Design review of an antibody Fv against a Pseudomonadaceae acyl carrier protein

Target sequence: MVDLVEMRESIAKILSIPVDKLHGETRLENSENWDSMARIGIVAMVFEQARVSVSGEEIERVITLQDLFDLIDGKIKDAA

Starting Fv: VH: EVTLKESGPALVKPTQTLTLTCTFSGFSFTRIALAVGWIRQPPGKALEWLANILADDKKYYNPSLKNRLTISKDTSKNQVVLTMTNMDPVDTATYYCARGDSNRFDVWGQGTMVTVSS VL: DIQMTQSPSSLSASVGDRVTITCLASEDIFSALAWYQQKPGKAPKLLIYAAKSLESGVPSRFSGSGSGTDYTLTISSLQPEDFATYYCQQGYTKTLTFGGGTKVEIK

Co-folded model of the target and the binder:
């Protein structure tokens, strides 16, 4: 089981935005703080919390929070 | 092939403690995304989630039943154990164990009927 | 705690009908939604996960849609074997919740 509440909170902290402003349709790519350091931090957090590896190329293609959650779910399903 | 099977008493008296064992096979309880959960269903009624235990031994309980439930695992025996205290006739239900993977239950046991009656 | 309100509680339909079942979450669950089919006397069977993804071996007439708080299970052409009760389940929080179920009866 993966704690998506904690994961969403971690993403909000990495991007320095309030968690209540982080919705499924929120465009992460438009955040002022969506830089290479934030993407590296998110990849590391995903591995720590879900034990799946997201590549730099994969995280760069993410547009919305929902895209990120869908990517992570796909990685977990494939690991099964 | 992943399988789970519930075992325990078919009849329990009010106030007694129910102990159910889920014996599973066909997967290693080592991936962090995996869980074993318990779900119950009173006759003719909806599914109710009771508890999950994760591969890293984190435990989560239905808040309305938290004080009555304890979940544990023995990975050397491929078993998960649920205890539920102070049983009442309203707890009469079929009890399922199921494998959780990524926050949904992809494999279920056949279920075991537990009747709580004097 | 997230409440899942499922509607309708029951329905009757003819073979070949398009059937829709809705599930409303009390707050955003970020498509962490599963659909289950349960036939009388049997354990539930996972049909749909992550709101839209079809579980292996499930017929393609089943599909899931929705986002945010509003989710739908669709059976594009109801078959006699689809007579069952259907449940949604949110997996966003660590305290999982099921909908109340929808009983589908063949006319």
């Amino acid at each position: 089981m993966v704690d998506l509440v904690e994961m969403r909170e971690s993403i909000a902290k990495i991007l320095s935005i309030p968690v209540d402003k982080l919705h499924g349709e929120t465009r992460l790519e438009n955040s002022e703080n969506w830089d290479s350091m934030a993407r590296i931090g998110i990849v590391a957090m995903v591995f720590e919390q879900a034990r799946v590896s997201v590549s730099g190329e994969e995280i760069e293609r993410v547009i919305t929070l929902q895209d990120l959650f869908d990517l992570i779910d796909g990685k977990i399903k494939d690991a099964a | 092939e992943v399988t789970l099977k519930e075992s325990g008493p078919a009849l329990v008296k009010p106030t007694q403690t129910l102990t159910l064992t889920c014996t599973f096979s066909g997967f290693s309880f080592t991936r962090i995304a995996l869980a074993v959960g318990w779900i119950r269903q009173p006759p003719g009624k909806a599914l109710e989630w009771l508890a999950n235990i994760l591969a890293d031994d984190k435990k989560y309980y239905n808040p309305s039943l938290k004080n009555r439930l304890t979940i544990s695992k023995d990975t050397s025996k491929n078993q998960v154990v649920l205890t539920m205290t102070n049983m009442d006739p309203v707890d009469t239900a079929t009890y399922y164990c199921a494998r959780g993977d990524s926050n949904r239950f992809d494999v279920w046991g056949q279920g075991t009927m537990v009747t709580v009656s004097s | 705690d997230i409440q899942m309100t499922q509607s309708p509680s029951s329905l009757s339909a003819s073979v070949g009908d398009r059937v829709t079942i809705t599930c409303l979450a009390s707050e955003d669950i970020f498509s962490a939604l599963a659909w289950y089919q349960q036939k009388p006397g049997k354990a539930p069977k996972l049909l749909i996960y992550a709101a839209k993804s079809l579980e292996s071996g499930v017929p393609s007439r089943f599909s899931g849609s929705g986002s945010g708080t509003d989710y739908t299970l669709t059976i594009s052409s109801l078959q006699p074997e689809d007579f069952a009760t259907y449940y949604c389940q949110q997996g966003y929080t660590k305290t999982l919740t099921f909908g109340g179920g929808t009983k589908v009866e063949i006319k």

The site on the acyl carrier protein combines the N-terminal stretch from M1 to R8, loops around H23 and R51, and the C-terminal helix and tail from L65 to A80. Binder residues carry HC or LC for the heavy or light chain, and residues without a prefix belong to the target. Numbering is sequential along each chain and follows no antibody scheme. All complexes here are computed models, and the binding outcomes are predictions drawn from them. Each step is compared with the parent, the best design up to that point.

1. HC N103S changes a CDR-H3 asparagine that rests against M1 and V2 and hydrogen-bonds to the V2 backbone. The mutation is predicted to impair binding severely, and the parent stays. The variant cannot be placed on the target with confidence, so its contacts are unknown. Serine may be too short to reach the backbone as the amide does.

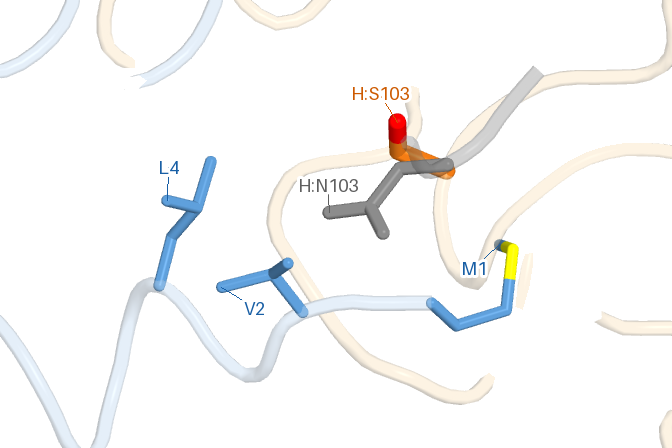
HC N103S is laid onto the parent's pose near M1, V2 and L4, with the old side chain gray, the new one orange and target residues blue. Dashes in these pictures mark polar contacts in a single prediction; the description keeps to bonds found in a majority of the models.

2. LC K94T replaces a CDR-L3 lysine that lies against D3 and forms a salt bridge with it. Binding is predicted to improve, and the mutation is carried forward. Threonine keeps the contact with D3 without the charge pair. A compact, branched side chain may suit this spot better than a flexible lysine, whose salt bridge could be worth little if exposed to water.

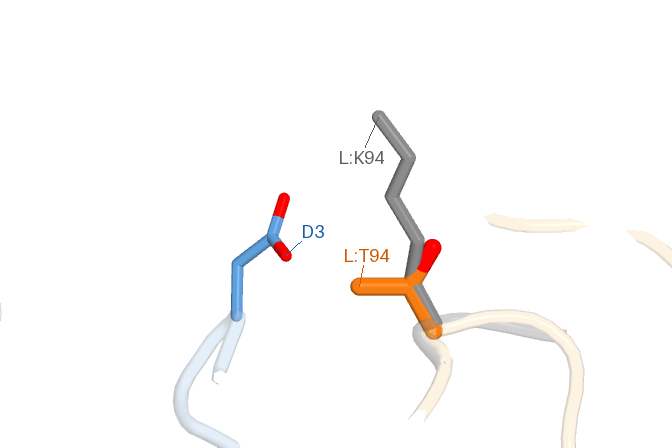
LC K94T is shown with target D3.

3. LC F30D puts aspartate in place of a CDR-L1 ring that contacts R8, H23, G24, L65 and F69, while its backbone hydrogen-bonds to Q66. This is predicted to impair binding greatly and is dropped. No reliable pose emerges. The ring probably fills a largely nonpolar hollow, where a small carboxylate would lose both packing and hydration, even with R8 nearby.

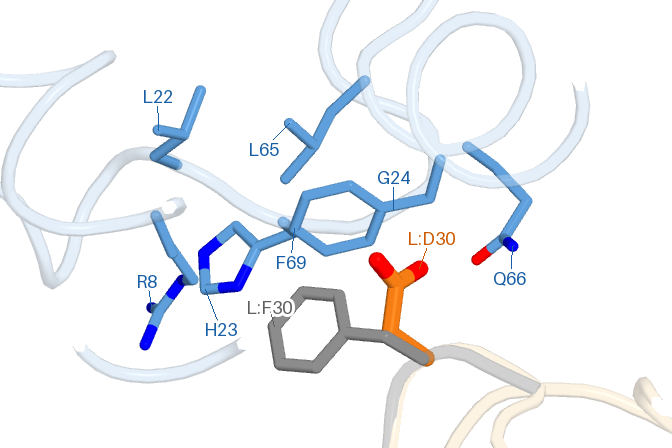
LC F30D is laid onto the parent's pose among R8, H23, G24, L65, Q66 and F69.

4. HC R104H alters a CDR-H3 arginine that pairs with D73 but also lies near the like charge of K77. The change is predicted to impair binding, so arginine stays. Histidine only grazes K77, the salt bridge is gone, and HC N103 loses its packing against M1 and V2. Attraction to D73 appears to outweigh any repulsion from K77.

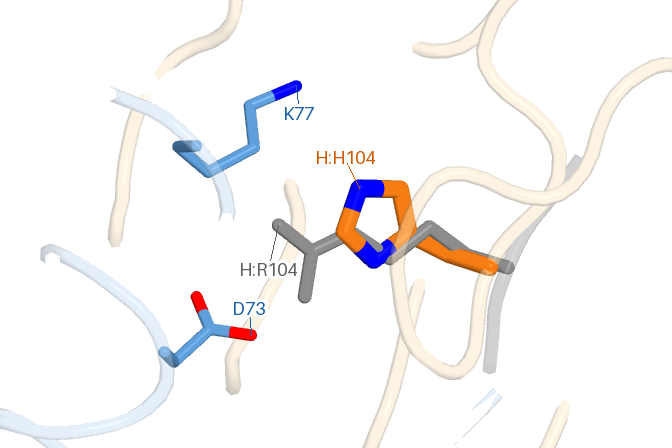
HC R104H is shown with D73 and K77.

5. HC D101V replaces a CDR-H3 aspartate that makes only glancing contact with I76 and A80. It is predicted to improve binding and joins the parent. Valine settles against A80, and HC A33 gains contact with I76. The likely benefit is a nonpolar group facing nonpolar target side chains, where the charge had no partner across the interface.

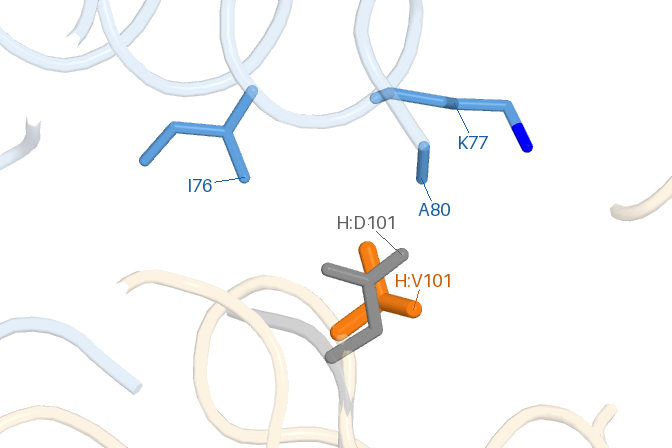
HC D101V is shown with I76, K77 and A80.

6. HC I32P/S102G changes a CDR-H1 isoleucine lying against R51 and a CDR-H3 serine that touches I76 and hydrogen-bonds to D73. The pair is predicted to improve binding, and both mutations are kept. Proline still meets R51, while glycine scarcely reaches D73 or I76. HC L34 gains contact with A80, and HC A33 leaves I76. The contacts do not readily explain the gain. Proline may stiffen one loop, or glycine ease a turn in the other, but neither can be credited alone.

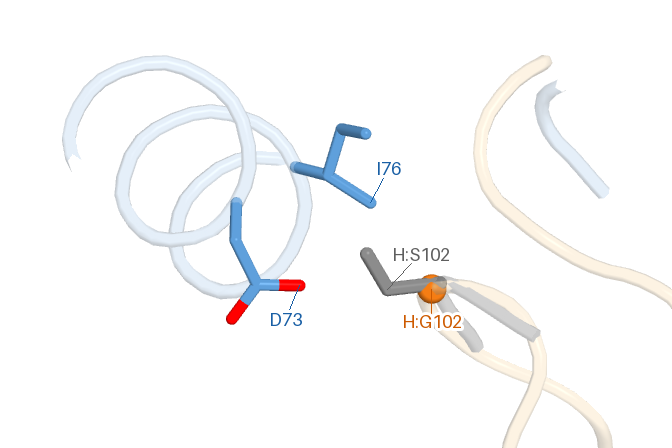
HC S102G is shown with D73 and I76.

7. HC G102M adds a long side chain where glycine hardly touches D73 and I76. The mutation is predicted to impair binding, and glycine is retained. Methionine reaches V2, L4, D73 and I76, and HC A33 regains I76, so added contact is not enough. The bulk may strain the loop or shield the charge of D73 from water.

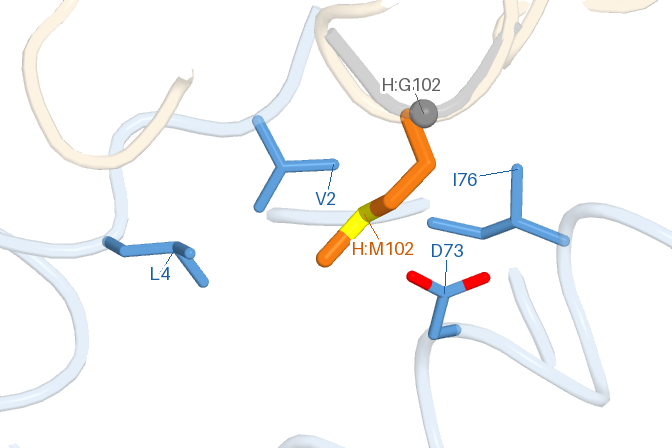
HC G102M is shown with V2, L4, D73 and I76.

8. LC S31Y enlarges a CDR-L1 serine that just brushes Q66. Tyrosine is predicted to impair binding and is not kept. It lies against Q66, but neighboring LC F30 loses its G24 contact and its backbone hydrogen bond to Q66. The new ring seems to unseat a more valuable one.

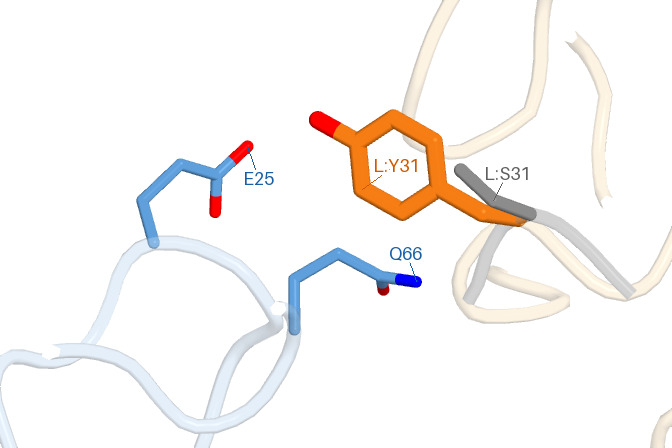
LC S31Y is shown with E25 and Q66.

9. LC E55Q neutralizes a CDR-L2 glutamate that forms a salt bridge with K77. Predicted binding is essentially unchanged, and the parent stands. Glutamine makes no lasting contact with the target, which suggests that this charge pair contributes little overall.

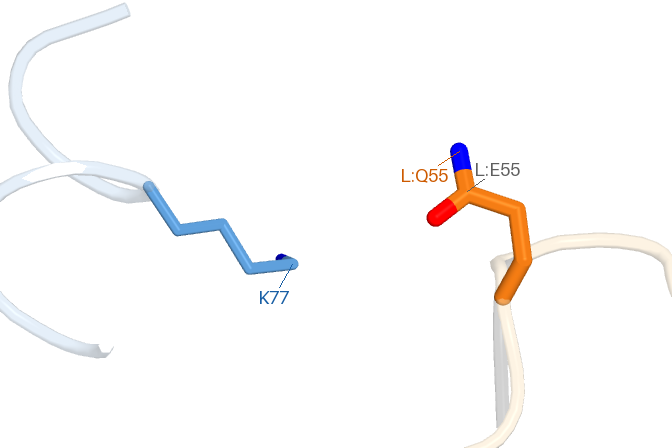
LC E55Q is shown with K77.

10. HC R104H returns on a parent that now carries HC I32P/D101V/S102G, with the arginine still paired to D73. Again it is predicted to impair binding and is set aside. Histidine holds no steady contact, and HC L54 loses M1. HC V101 gains K77 and HC G102 forms a backbone hydrogen bond with M1, but these apparently cannot replace the salt bridge.

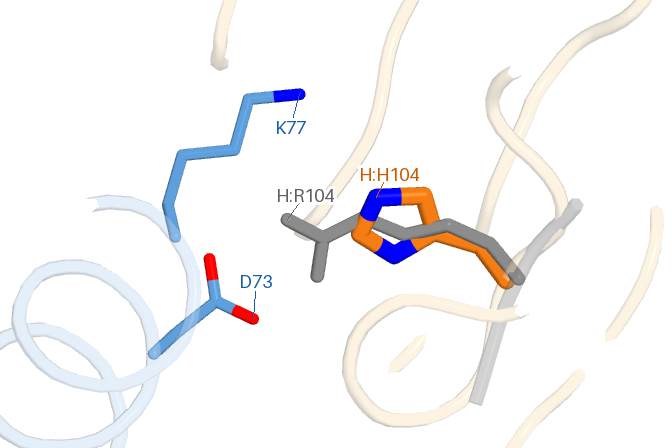
HC R104H is shown in the later parent with D73 and K77.

11. HC A33L/N103D changes a CDR-H1 alanine that now touches A79, along with the asparagine that holds M1 and V2. Together they are predicted to impair binding sharply, and neither is kept. The pose shifts: leucine meets V2, Q49, A50 and I76, while aspartate only skims M1 and L4. HC N52, HC L54 and HC Y60 all lose M1, and HC R104 nears the like charge of K77, although HC V101 gains K77 and HC G102 bonds to the V2 backbone. Aspartate lacks the amide's hydrogen-bond donor, which may matter, but the larger leucine could also drive the shift.

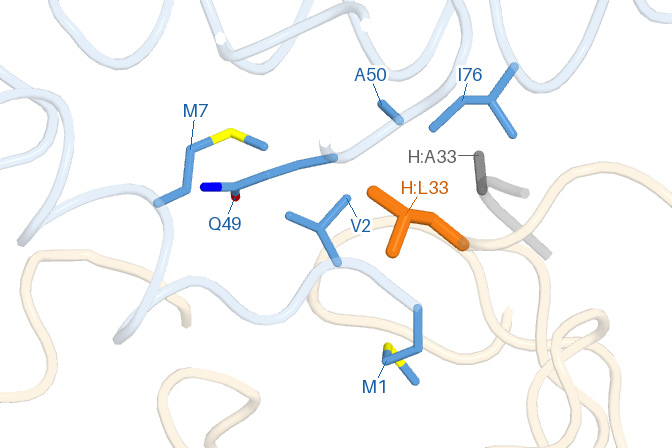
HC A33L is shown with M1, V2, Q49, A50 and I76, with the parent laid onto the new pose.

12. HC N103I places a branched hydrocarbon where asparagine contacts M1 and V2 and bonds to the V2 backbone. This is predicted to impair binding severely, so asparagine remains. Isoleucine touches L4 instead, and HC N52, HC Y60 and LC T94 lose M1. HC A33 picks up I76, and HC G102 bonds to the V2 backbone. Taken with the serine and aspartate variants, this suggests that a neutral amide of this length holds the target's N-terminus in place for several other residues.

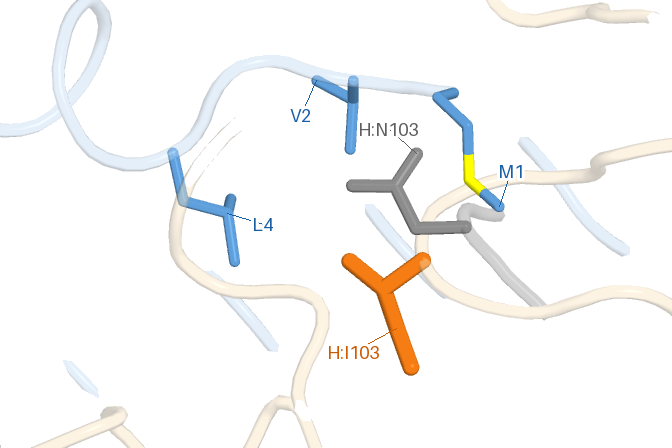
HC N103I is shown with M1, V2 and L4.

13. LC T94S removes a methyl group from the threonine, which in this parent touches both M1 and D3. The smaller residue is predicted to impair binding, and threonine stays. Serine keeps D3 but loses M1. The methyl probably supplies useful packing, giving threonine a fit that neither serine nor the long lysine matches.

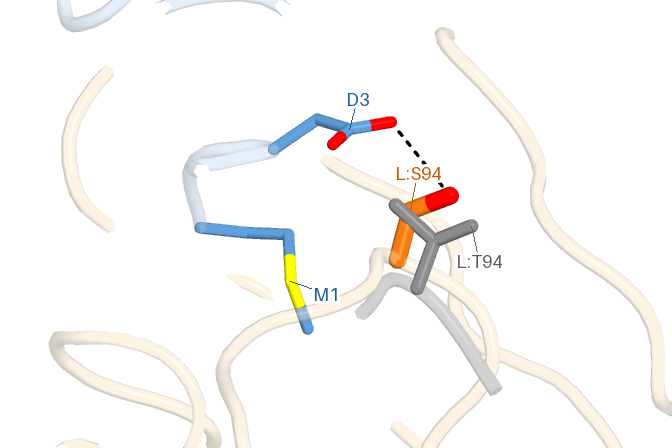
LC T94S is shown with M1 and D3.

14. HC R104E reverses the charge of the arginine paired with D73. The reversal is predicted to impair binding greatly and is discarded. Glutamate sits close to the D73 carboxylate, and HC G102 gains a backbone hydrogen bond with M1. Turning attraction into repulsion likely explains why this costs more than histidine does.

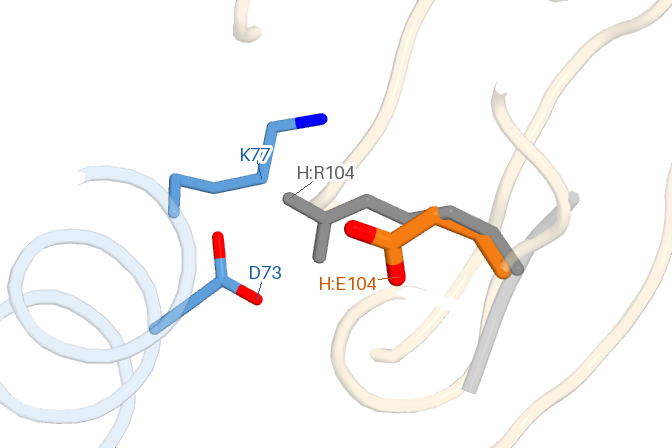
HC R104E is shown with D73 and K77.

15. LC T93Y replaces a CDR-L3 threonine in marginal contact with V5. It is predicted to impair binding, leaving the parent in place. Tyrosine rests against V5 with no loss seen elsewhere, so the contacts do not explain the result.

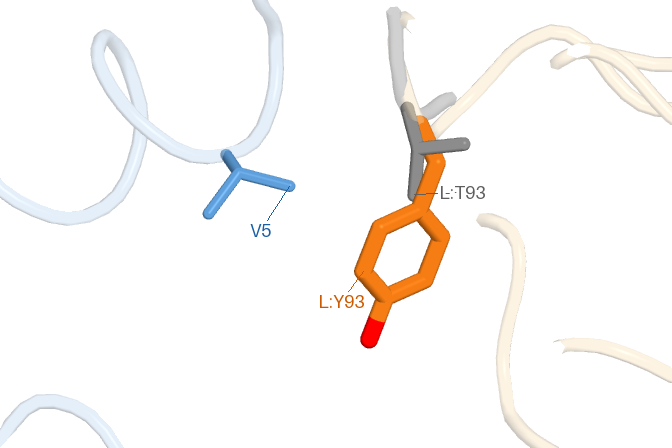
LC T93Y is shown with V5.

16. HC R31I/R104S removes two arginines, one in CDR-H1 that hydrogen-bonds to the A80 backbone and the one paired with D73. The combination is predicted to impair binding and is not adopted. Isoleucine only brushes A79, and serine has no stable contact. HC N103 loses its packing on M1 and V2, and HC Y60 loses M1, while HC A33, HC V101 and HC G102 gain contacts with I76, K77 and M1, respectively. A cost from losing the D73 pair would fit the other HC R104 variants, but the share of each mutation is unknown.

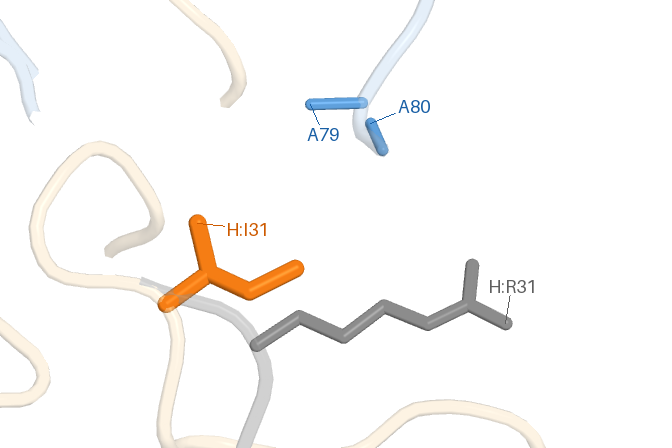
HC R31I is shown with A79 and A80.

The best design is the one reached in step 6, carrying HC I32P/D101V/S102G and LC K94T. Together these mutations are predicted to improve binding greatly over the start, and the interface is modeled with confidence.

Final Fv: VH: EVTLKESGPALVKPTQTLTLTCTFSGFSFTRPALAVGWIRQPPGKALEWLANILADDKKYYNPSLKNRLTISKDTSKNQVVLTMTNMDPVDTATYYCARGVGNRFDVWGQGTMVTVSS VL: DIQMTQSPSSLSASVGDRVTITCLASEDIFSALAWYQQKPGKAPKLLIYAAKSLESGVPSRFSGSGSGTDYTLTISSLQPEDFATYYCQQGYTTTLTFGGGTKVEIK

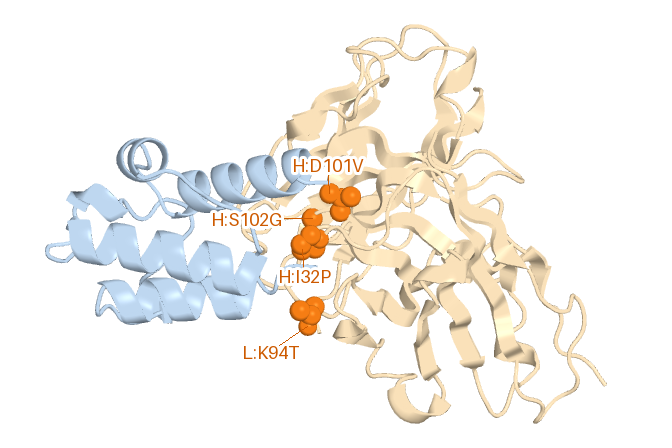
The final complex is shown with the target pale blue, the binder pale orange and the side chains that differ from the start as orange spheres.

The predictions favor a binder built on three positions: a neutral amide at HC 103 to hold M1 and the V2 backbone, an arginine at HC 104 to pair with D73, and an aromatic ring at LC 30 among R8, H23, G24, L65 and F69. Around them, they favor keeping M1 enclosed by CDR-H2 and CDR-L3, with threonine at LC 94, and placing a small nonpolar residue at HC 101 against A80. Proline at HC 32 and glycine at HC 102 are favored as a pair. The salt bridges to D3 and K77 appear dispensable. The models disfavor acidic residues at LC 30 and HC 104, every tested replacement of HC N103, and bulky side chains at HC 102, LC 31 and LC 93, even where these add contact with the target.